# Shaping a nanobody against an N-acetyltransferase

The target was a RimJ/RimL family protein N-acetyltransferase from Actinomycetes.

Target sequence: MSSEAVLRVVEPLRTERLVLRTLTPDDLDDVFAYAGRDDVIRYLPWPKRNRDEVAEHLARRLNTTLAADGDVIVLGIELPPSADDPSGRPRIIGDMTLVLSSVEHRQATIGWVLNPAYESKGYATEAASRVLTLAFDDLGSHRVVAELDPRNTASAALCARLGMRLEAHFVHSEIFKGEWGDLAVYAILDVEWNARNALDG

Starting nanobody, numbered sequentially along its chain: QVQLVESGGGLVQPGGSLRLSCAASGFTFILYNMYWVRQAPGKGPEWLSHMDDLGTYSKYTDSVKGRFTISRDNAKNTLYLQMNSLKPDDTAVYYCVAQLIYQPTRKYWGQGTQVTVSS

In silico complex, binder last:
């Protein structure tokens, strides 16, 4: 019986406009451009971080392997040269997370952060759709969950665009940044994702 | 196996001090927010203190603010609670709790360590 990885993501994943790949230390400037901002972290469960703190966190998020419950991979959302970025170079515009929530029960959890300069262009939906496909097709998940602060209306709307059902709203379940906060749980099943893809195709 | 093991509890006089430790294994410690929670006999759990995954932010409930200090050593995968000016009302079982930053409902609890403050 193997105790090795359930999924290892080494090769980039591609979408129509994006490349999803593991982050490297060279991505620090692009990651800091959004991870160091108050407006980006407002509804995330950690405080504003300076550049050195972002670098430390980035160095710990380079894992490519999901093997046991609670394992996490982080994929940078790379936008190749495009009209939407005046620099004309590839840029990390955000990141996706995939958590192996339960091997036995075939559960996964996804998360995302997007640089506000690249919002409202469908990039987050495109990236999240690709990670859902990874979870269902490659990780073998039956159910994928997103957990978020319901005040983050952009993320709640993204869950809706992905076809995720609001399953729970926990009132005052946590205190963060000095105030009571709520938690919303969205979910989608493999059969629901497959049905959506069949209709879109 | 995910494990959180608390230690450092015991019997202490009012006004005394204790330092609790929580040794973590079986998960990537730096990806977890950490908490101390206590439960006194006949009461519900009281969430005392919170520290973010990097140890750069901490918060305390009013009942312990100024007396208790949470800290973490990410190189040793260990969380600490320094408890000063202890009162009989601090008598409880103290639990270490780890919460995955990417899945807030994923929490692991230690088995607890007893603290008794007796006058």
């Amino acid at each position: 019986m193997s105790s090795e990885a359930v999924l290892r993501v080494v090769e980039p994943l591609r979408t129509e406009r994006l490349v999803l790949r593991t982050l490297t230390p060279d991505d620090l400037d692009d990651v800091f451009a959004y991870a160091g901002r108050d407006d980006v972290i407002r509804y995330l469960p950690w405080p504003k971080r300076n550049r050195d703190e972002v670098a430390e966190h980035l160095a710990r998020r380079l894992n490519t392997t999901l093997a046991a419950d609670g394992d996490v991979i982080v994929l940078g959302i790379e936008l190749p040269p495009s009209a939407d970025d005046p620099s004309g170079r590839p840029r990390i515009i955000g990141d996706m997370t995939l958590v192996l929530s339960s091997v036995e029960h075939r559960q996964a959890t996804i998360g995302w952060v997007l640089n506000p300069a690249y919002e409202s262009k469908g990039y987050a939906t495109e990236a999240a759709s690709r990670v859902l496909t990874l979870a269902f097709d490659d990780l073998g998940s039956h159910r994928v969950v997103a957990e978020l602060d319901p005040r983050n209306t952009a993320s709640a709307a993204l869950c809706a665009r992905l076809g995720m059902r609001l399953e729970a709203h926990f009132v005052h379940s946590e205190i963060f940044k000095g105030e009571w906060g709520d938690l919303a749980v969205y979910a989608i099943l493999d059969v629901e994702w497959n049905a959506r893809n069949a209709l879109d195709g | 196996q995910v494990q959180l093991v608390e230690s450092g509890g015991g019997l202490v006089q009012p006004g005394g001090s204790l330092r609790l430790s929580c040794a973590a294994s079986g998960f990537t410690f730096i990806l977890y927010n950490m908490y101390w929670v206590r439960q006194a006999p006949g009461k519900g759990p009281e969430w005392l203190s919170h520290m973010d995954d990097l140890g750069t932010y901490s918060k305390y409930t009013d009942s312990v603010k100024g007396r208790f200090t949470i800290s973490r050593d990410n190189a040793k995968n260990t969380l600490y609670l320094q408890m000063n000016s202890l009162k009989p009302d601090d008598t409880a079982v103290y639990y270490c709790v780890a919460q995955l930053i990417y899945q807030p409902t994923r929490k692991y609890w230690g088995q607890g360590t007893q603290v008794t403050v007796s006058s």

All structures and binding effects were computed predictions, not measurements.

## CDR2 position 52 and the CDR3 loop

The first variant carried Asp52Arg, replacing a CDR2 aspartate that rested against target Pro47. The change was a predicted improvement and became the baseline. Arginine kept that contact and added a salt bridge to target Glu174, packing against Phe176 and a hydrogen bond to Pro45's backbone, so its reach probably helped.

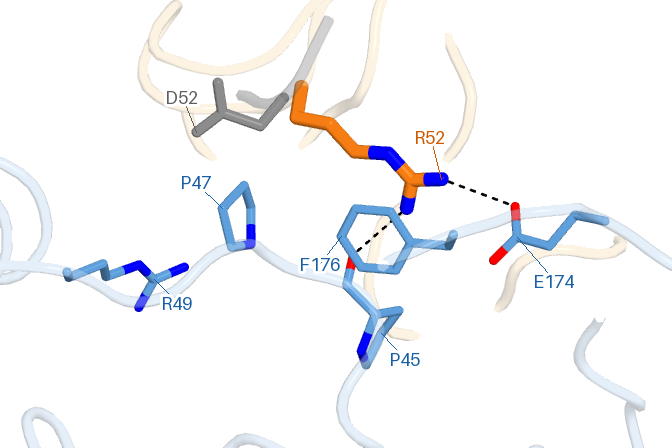
Asp52Arg (old side chain gray, new orange) with target Pro45, Glu174 and Phe176 (blue). In every panel, a dashed line is a polar contact in that particular model; only those that persist from model to model count as bonds in the text.

Arg52Ile + Pro104Arg + Tyr108Ser replaced that arginine and two CDR3 residues: a proline against target Glu147 and Leu183, and a tyrosine hydrogen-bonded to target Gly70's backbone. For predicted binding, the combination was detrimental. Arg104 took over the bridge to target Glu174 and Ser108 made no lasting contact, but no single change could be blamed.

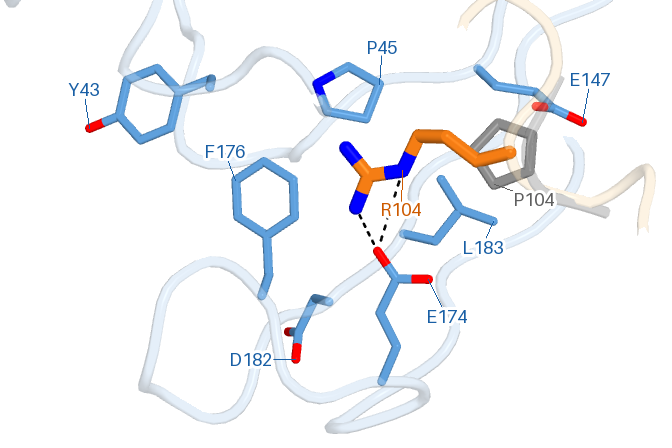
Pro104Arg with target Pro45, Glu174 and Phe176.

Pro104Arg alone replaced the same proline. It likely made a far looser binder than the baseline. Arg104 paired with target Glu174 while the binder's Arg52 lost that bridge, suggesting that two arginines competed for one carboxylate.

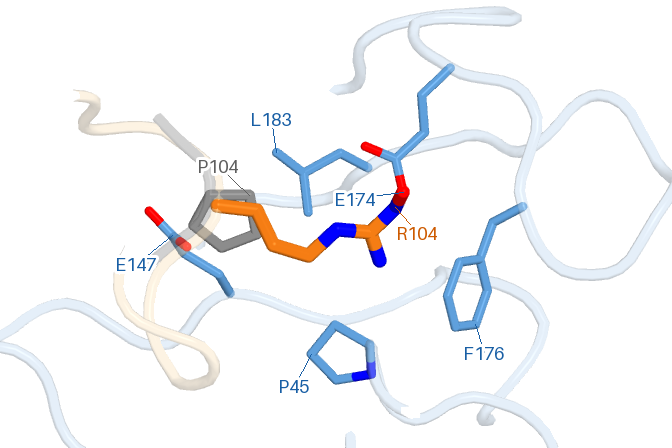
Pro104Arg with target Glu147, Glu174 and Leu183.

Thr105Ser trimmed a CDR3 threonine that both hydrogen-bonded to and leaned against target Glu147. The computed call was unfavorable. Serine kept the hydrogen bonds but lost the packing, so the methyl group may have mattered in this setting.

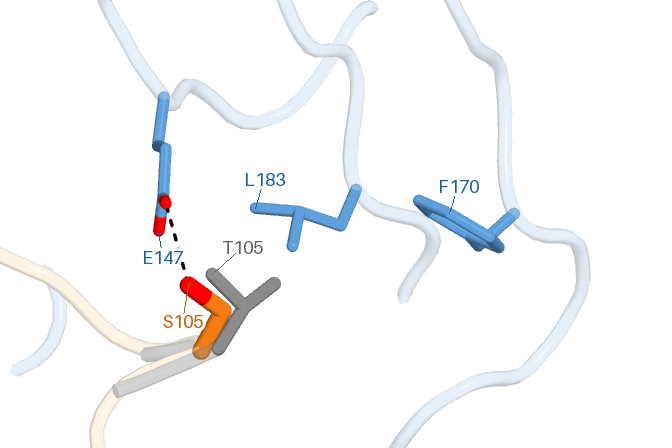
Thr105Ser with target Glu147, Phe170 and Leu183.

Ile101Trp + Pro104Lys + Tyr108Gly altered CDR3 residues touching target Trp46, Glu147 and Gly70, respectively. The complex was predicted to form far less readily. No reliable binding geometry emerged, so contacts could not explain why.

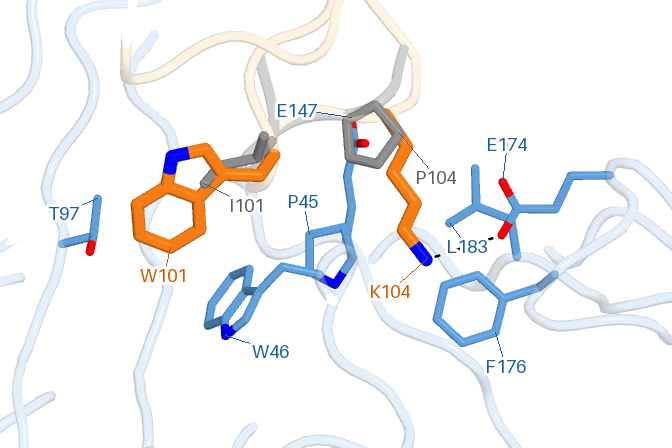
Ile101Trp and Pro104Lys with target Trp46, Glu147 and Glu174.

## Aromatic contacts and their neighbors

Tyr57Trp enlarged a CDR2 ring lying against target Pro47 and Phe176. Introduced into this binder, it improved predicted binding and joined Arg52 in the baseline. Tryptophan kept both partners, and its broader ring probably covered these nonpolar groups better.

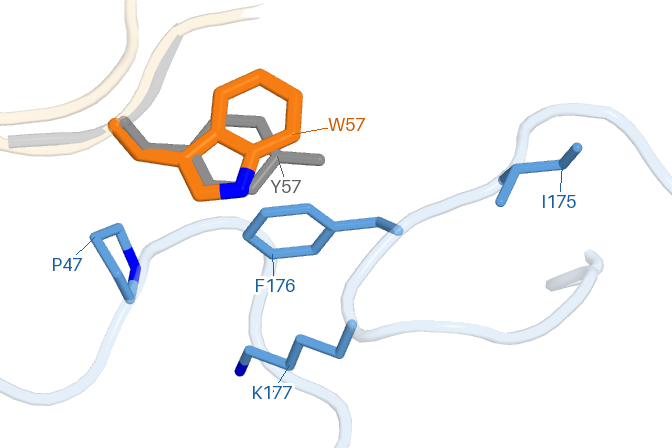
Tyr57Trp with target Pro47, Phe176 and Lys177.

Thr105Ser was tried on this baseline, again beside target Glu147. For modeled binding, it was strongly detrimental. The packing disappeared as before, and the binder's Arg52 also lost its bridge to target Glu174, perhaps explaining the larger cost.

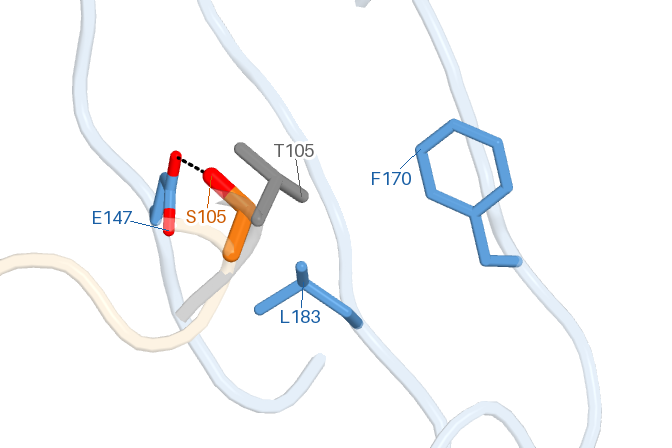
Thr105Ser with target Glu147 and Leu183.

Asn33Ser + Thr56Tyr + Tyr102Ser changed a CDR1 residue grazing target Pro45, a CDR2 residue grazing Pro47 and Glu53, and a CDR3 ring nestled among Trp46, Val72, Thr97 and Val99. The binder was predicted to be far looser. It could not be placed reliably; losing the ring was a plausible but unisolated cause.

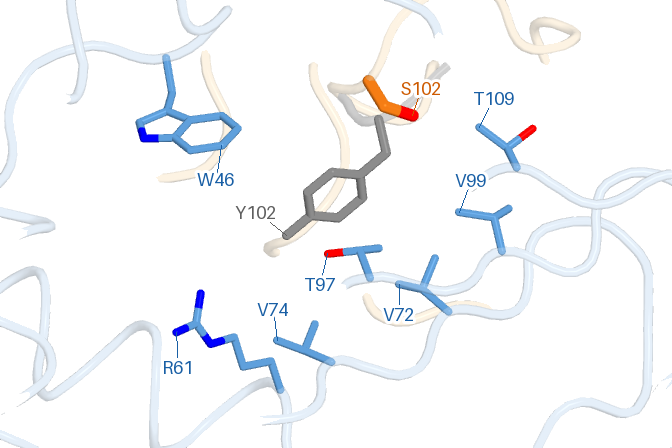
Tyr102Ser, overlaid on the baseline pose, with target Trp46, Val72 and Thr97.

Asp53Ser + Tyr102Val + Thr105Glu replaced that same ring, a CDR2 aspartate paired with target Arg49, and the threonine on target Glu147. The computed call was strongly unfavorable. No dependable complex emerged, though a lost salt bridge, a smaller side chain and neighboring negative charges could each have contributed.

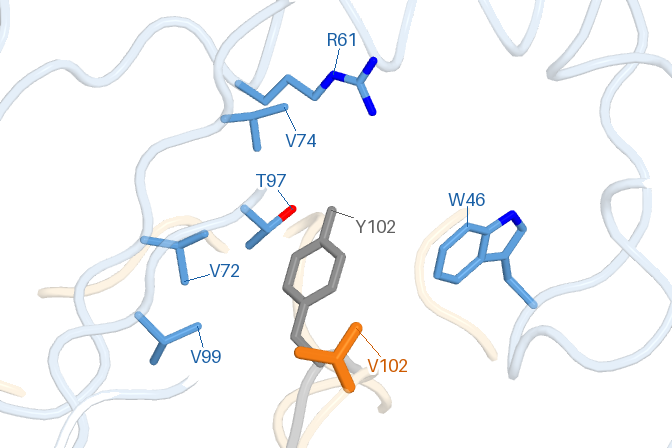
Tyr102Val, overlaid on the baseline pose, with target Trp46, Val72 and Val99.

## The target's strands and adjoining loops

Pro104Arg, now alongside Trp57, again removed the proline from target Glu147 and Leu183. The complex was expected to form far less readily. Arg104 bridged to target Glu174, while the binder's Arg52 lost its bonds to that residue and target Pro45, again suggesting competition.

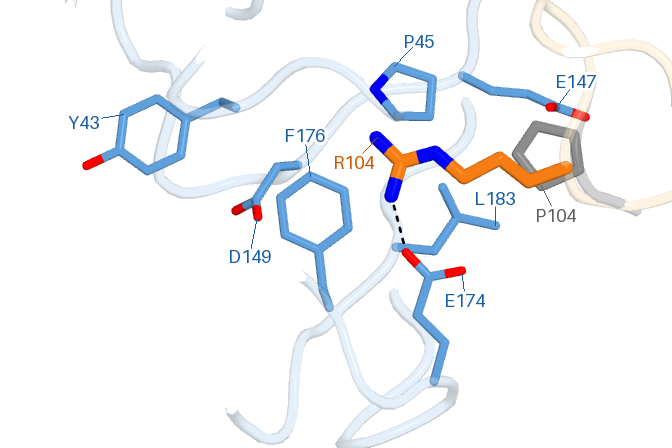
Pro104Arg with target Pro45, Glu174 and Leu183.

Leu100His replaced a CDR3 leucine resting on target Val99. In this binder, it was a large predicted setback. Histidine kept that contact and hydrogen-bonded to target Gly70's backbone, but the nanobody shifted, bringing its Arg52 near target Arg49. Repulsion between these positive charges probably outweighed the new bond.

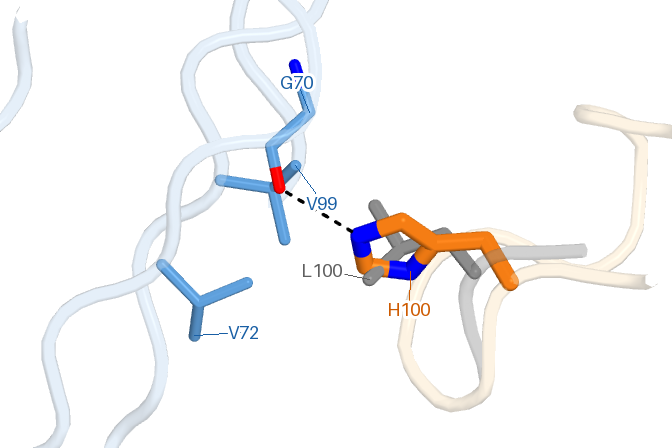
Leu100His with target Gly70, Val72 and Val99.

Arg52Asp + Leu100His + Thr105Ser changed the residues contacting target Glu174, Val99 and Glu147, respectively. For predicted binding, the combination was beneficial, and it became the baseline, with Trp57 retained. The nanobody shifted and His100 again bonded to target Gly70, but now Asp52 formed a salt bridge with target Arg49. The binder's framework Trp47 also met target Ile175.

Turning repulsion into attraction plausibly made the shifted arrangement worthwhile, although serine's contribution remained unclear. Two changes that had hurt separately thus belonged to a favorable combination.

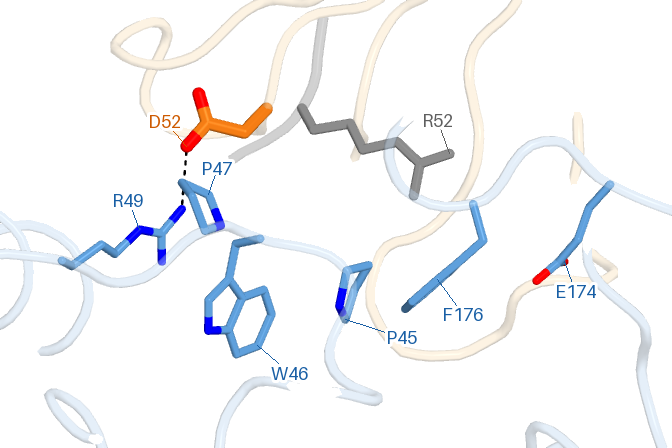
Arg52Asp with target Pro47, Arg49 and Glu174.

## CDR1 and the contacts around target Arg49

Leu31Val shortened a CDR1 leucine touching target Val72. It likely made the binder neither tighter nor looser, and was not kept. Valine only brushed that residue, suggesting that the contact contributed little.

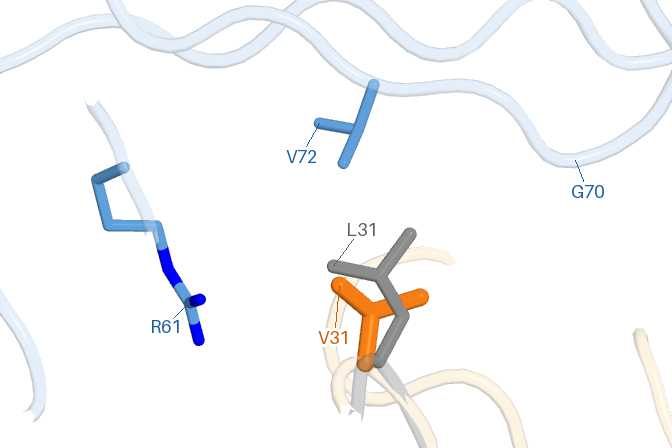
Leu31Val with target Arg61, Gly70 and Val72.

Leu31Ile + Asp53Ile + Ile101Ala altered the partners of target Val72, Arg49 and Trp46, respectively. The computed verdict was strongly unfavorable. Without a trustworthy pose, the loss of charge at 53 and of bulk at 101 remained only possible explanations.

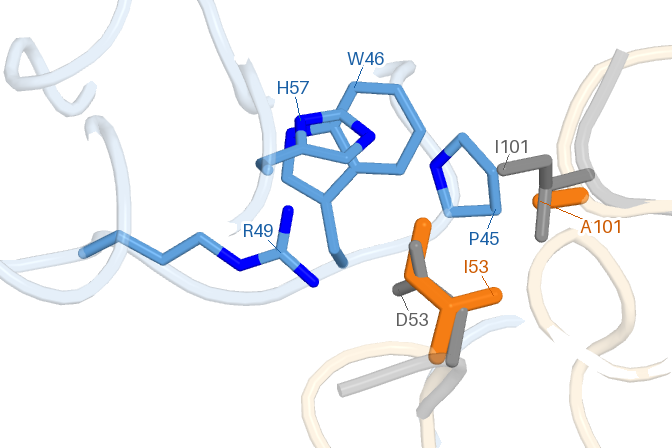
Asp53Ile and Ile101Ala with target Trp46, Arg49 and His57.

Asp52Tyr replaced the aspartate that touched target Pro47 and paired with Arg49. The complex was predicted to form less readily. Tyrosine lay along target Pro45, Trp46 and Pro47, but the extra packing apparently did not repay the lost salt bridge.

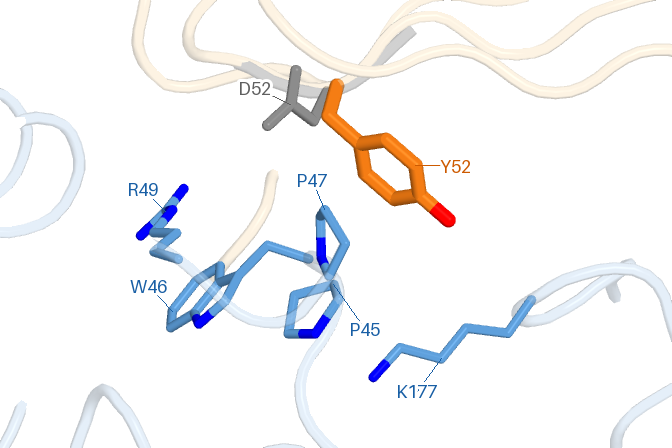
Asp52Tyr with target Pro45, Trp46, Pro47 and Arg49.

Asp52Ser + Gln99Arg + Ser105His changed that aspartate and two CDR3 residues hydrogen-bonded to target Glu174 and Glu147. Together they were a large predicted setback. Arg99 gained a salt bridge to target Glu174, but Ser52 made none to Arg49, and His105 lacked the backbone hydrogen bond to Glu147. Either loss might have contributed.

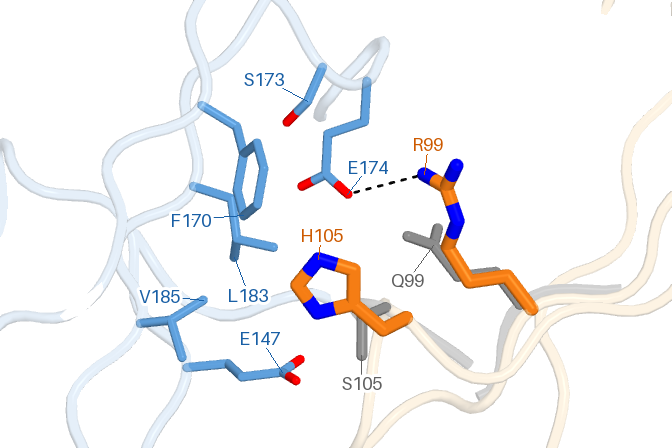
Gln99Arg and Ser105His with target Glu147, Glu174 and Leu183.

Asp52Tyr + Lys59Gln + His100Ser replaced the same aspartate, a CDR2 lysine bonded to target Lys177's backbone, and the histidine on target Gly70 and Val99. For modeled binding, this was strongly detrimental. Gln59 bonded to target Gly178's backbone instead, while Ser100 found no steady partner. The cost exceeded that of Asp52Tyr alone, implicating at least one of the other changes.

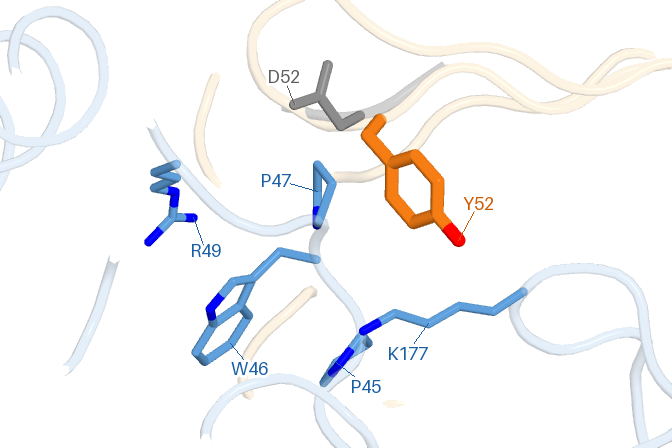
Asp52Tyr with target Pro47, Arg49 and Lys177.

Asp53Tyr replaced the other CDR2 aspartate paired with target Arg49. It likely made a far looser binder. Tyrosine hydrogen-bonded to target Arg49 and His57 and touched Trp46, yet the salt bridges from binder positions 52 and 53 both vanished. Charge probably mattered more here than added surface.

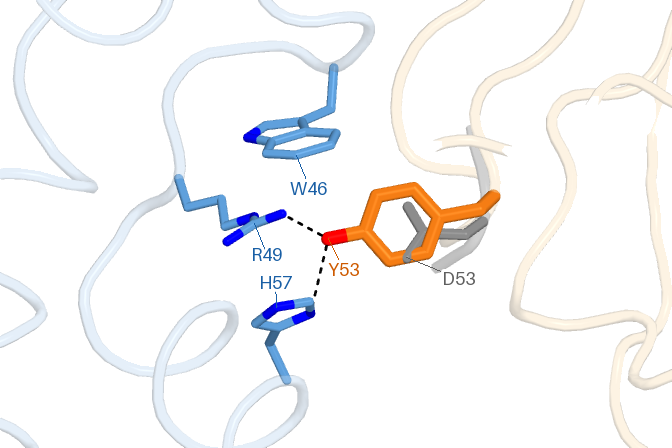
Asp53Tyr with target Trp46, Arg49 and His57.

## The whole interface

The best design carried Tyr57Trp + Leu100His + Thr105Ser, with position 52 back at its original aspartate, and was predicted to bind far better than the start.

Final sequence: QVQLVESGGGLVQPGGSLRLSCAASGFTFILYNMYWVRQAPGKGPEWLSHMDDLGTWSKYTDSVKGRFTISRDNAKNTLYLQMNSLKPDDTAVYYCVAQHIYQPSRKYWGQGTQVTVSS

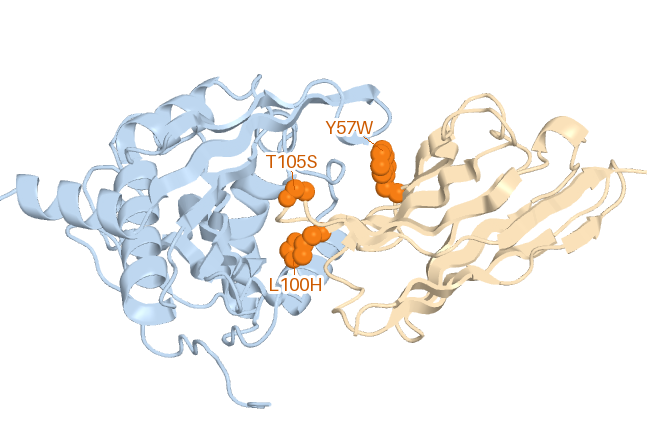
The final complex, with the target pale blue, the binder pale orange and side chains differing from the start as orange spheres.

In CDR2, the predictions favored Asp52 and Asp53 facing target Arg49, with the broad ring of Trp57 against target Pro47. Arginine at 52 suited only the earlier pose, so the preferred charge seemed to depend on how the nanobody sat.

In CDR3, they favored His100 against target Gly70 and Val99, when accompanied by Asp52 and Ser105, and Pro104 followed by a small hydroxyl side chain at target Glu147. Nonpolar Ile101 and aromatic Tyr102 covered target Trp46 and appeared worth keeping, although neither was changed alone.

The predictions argued against arginine at 104, against bringing positive charge near target Arg49, and against trading the salt bridges there for aromatic bulk.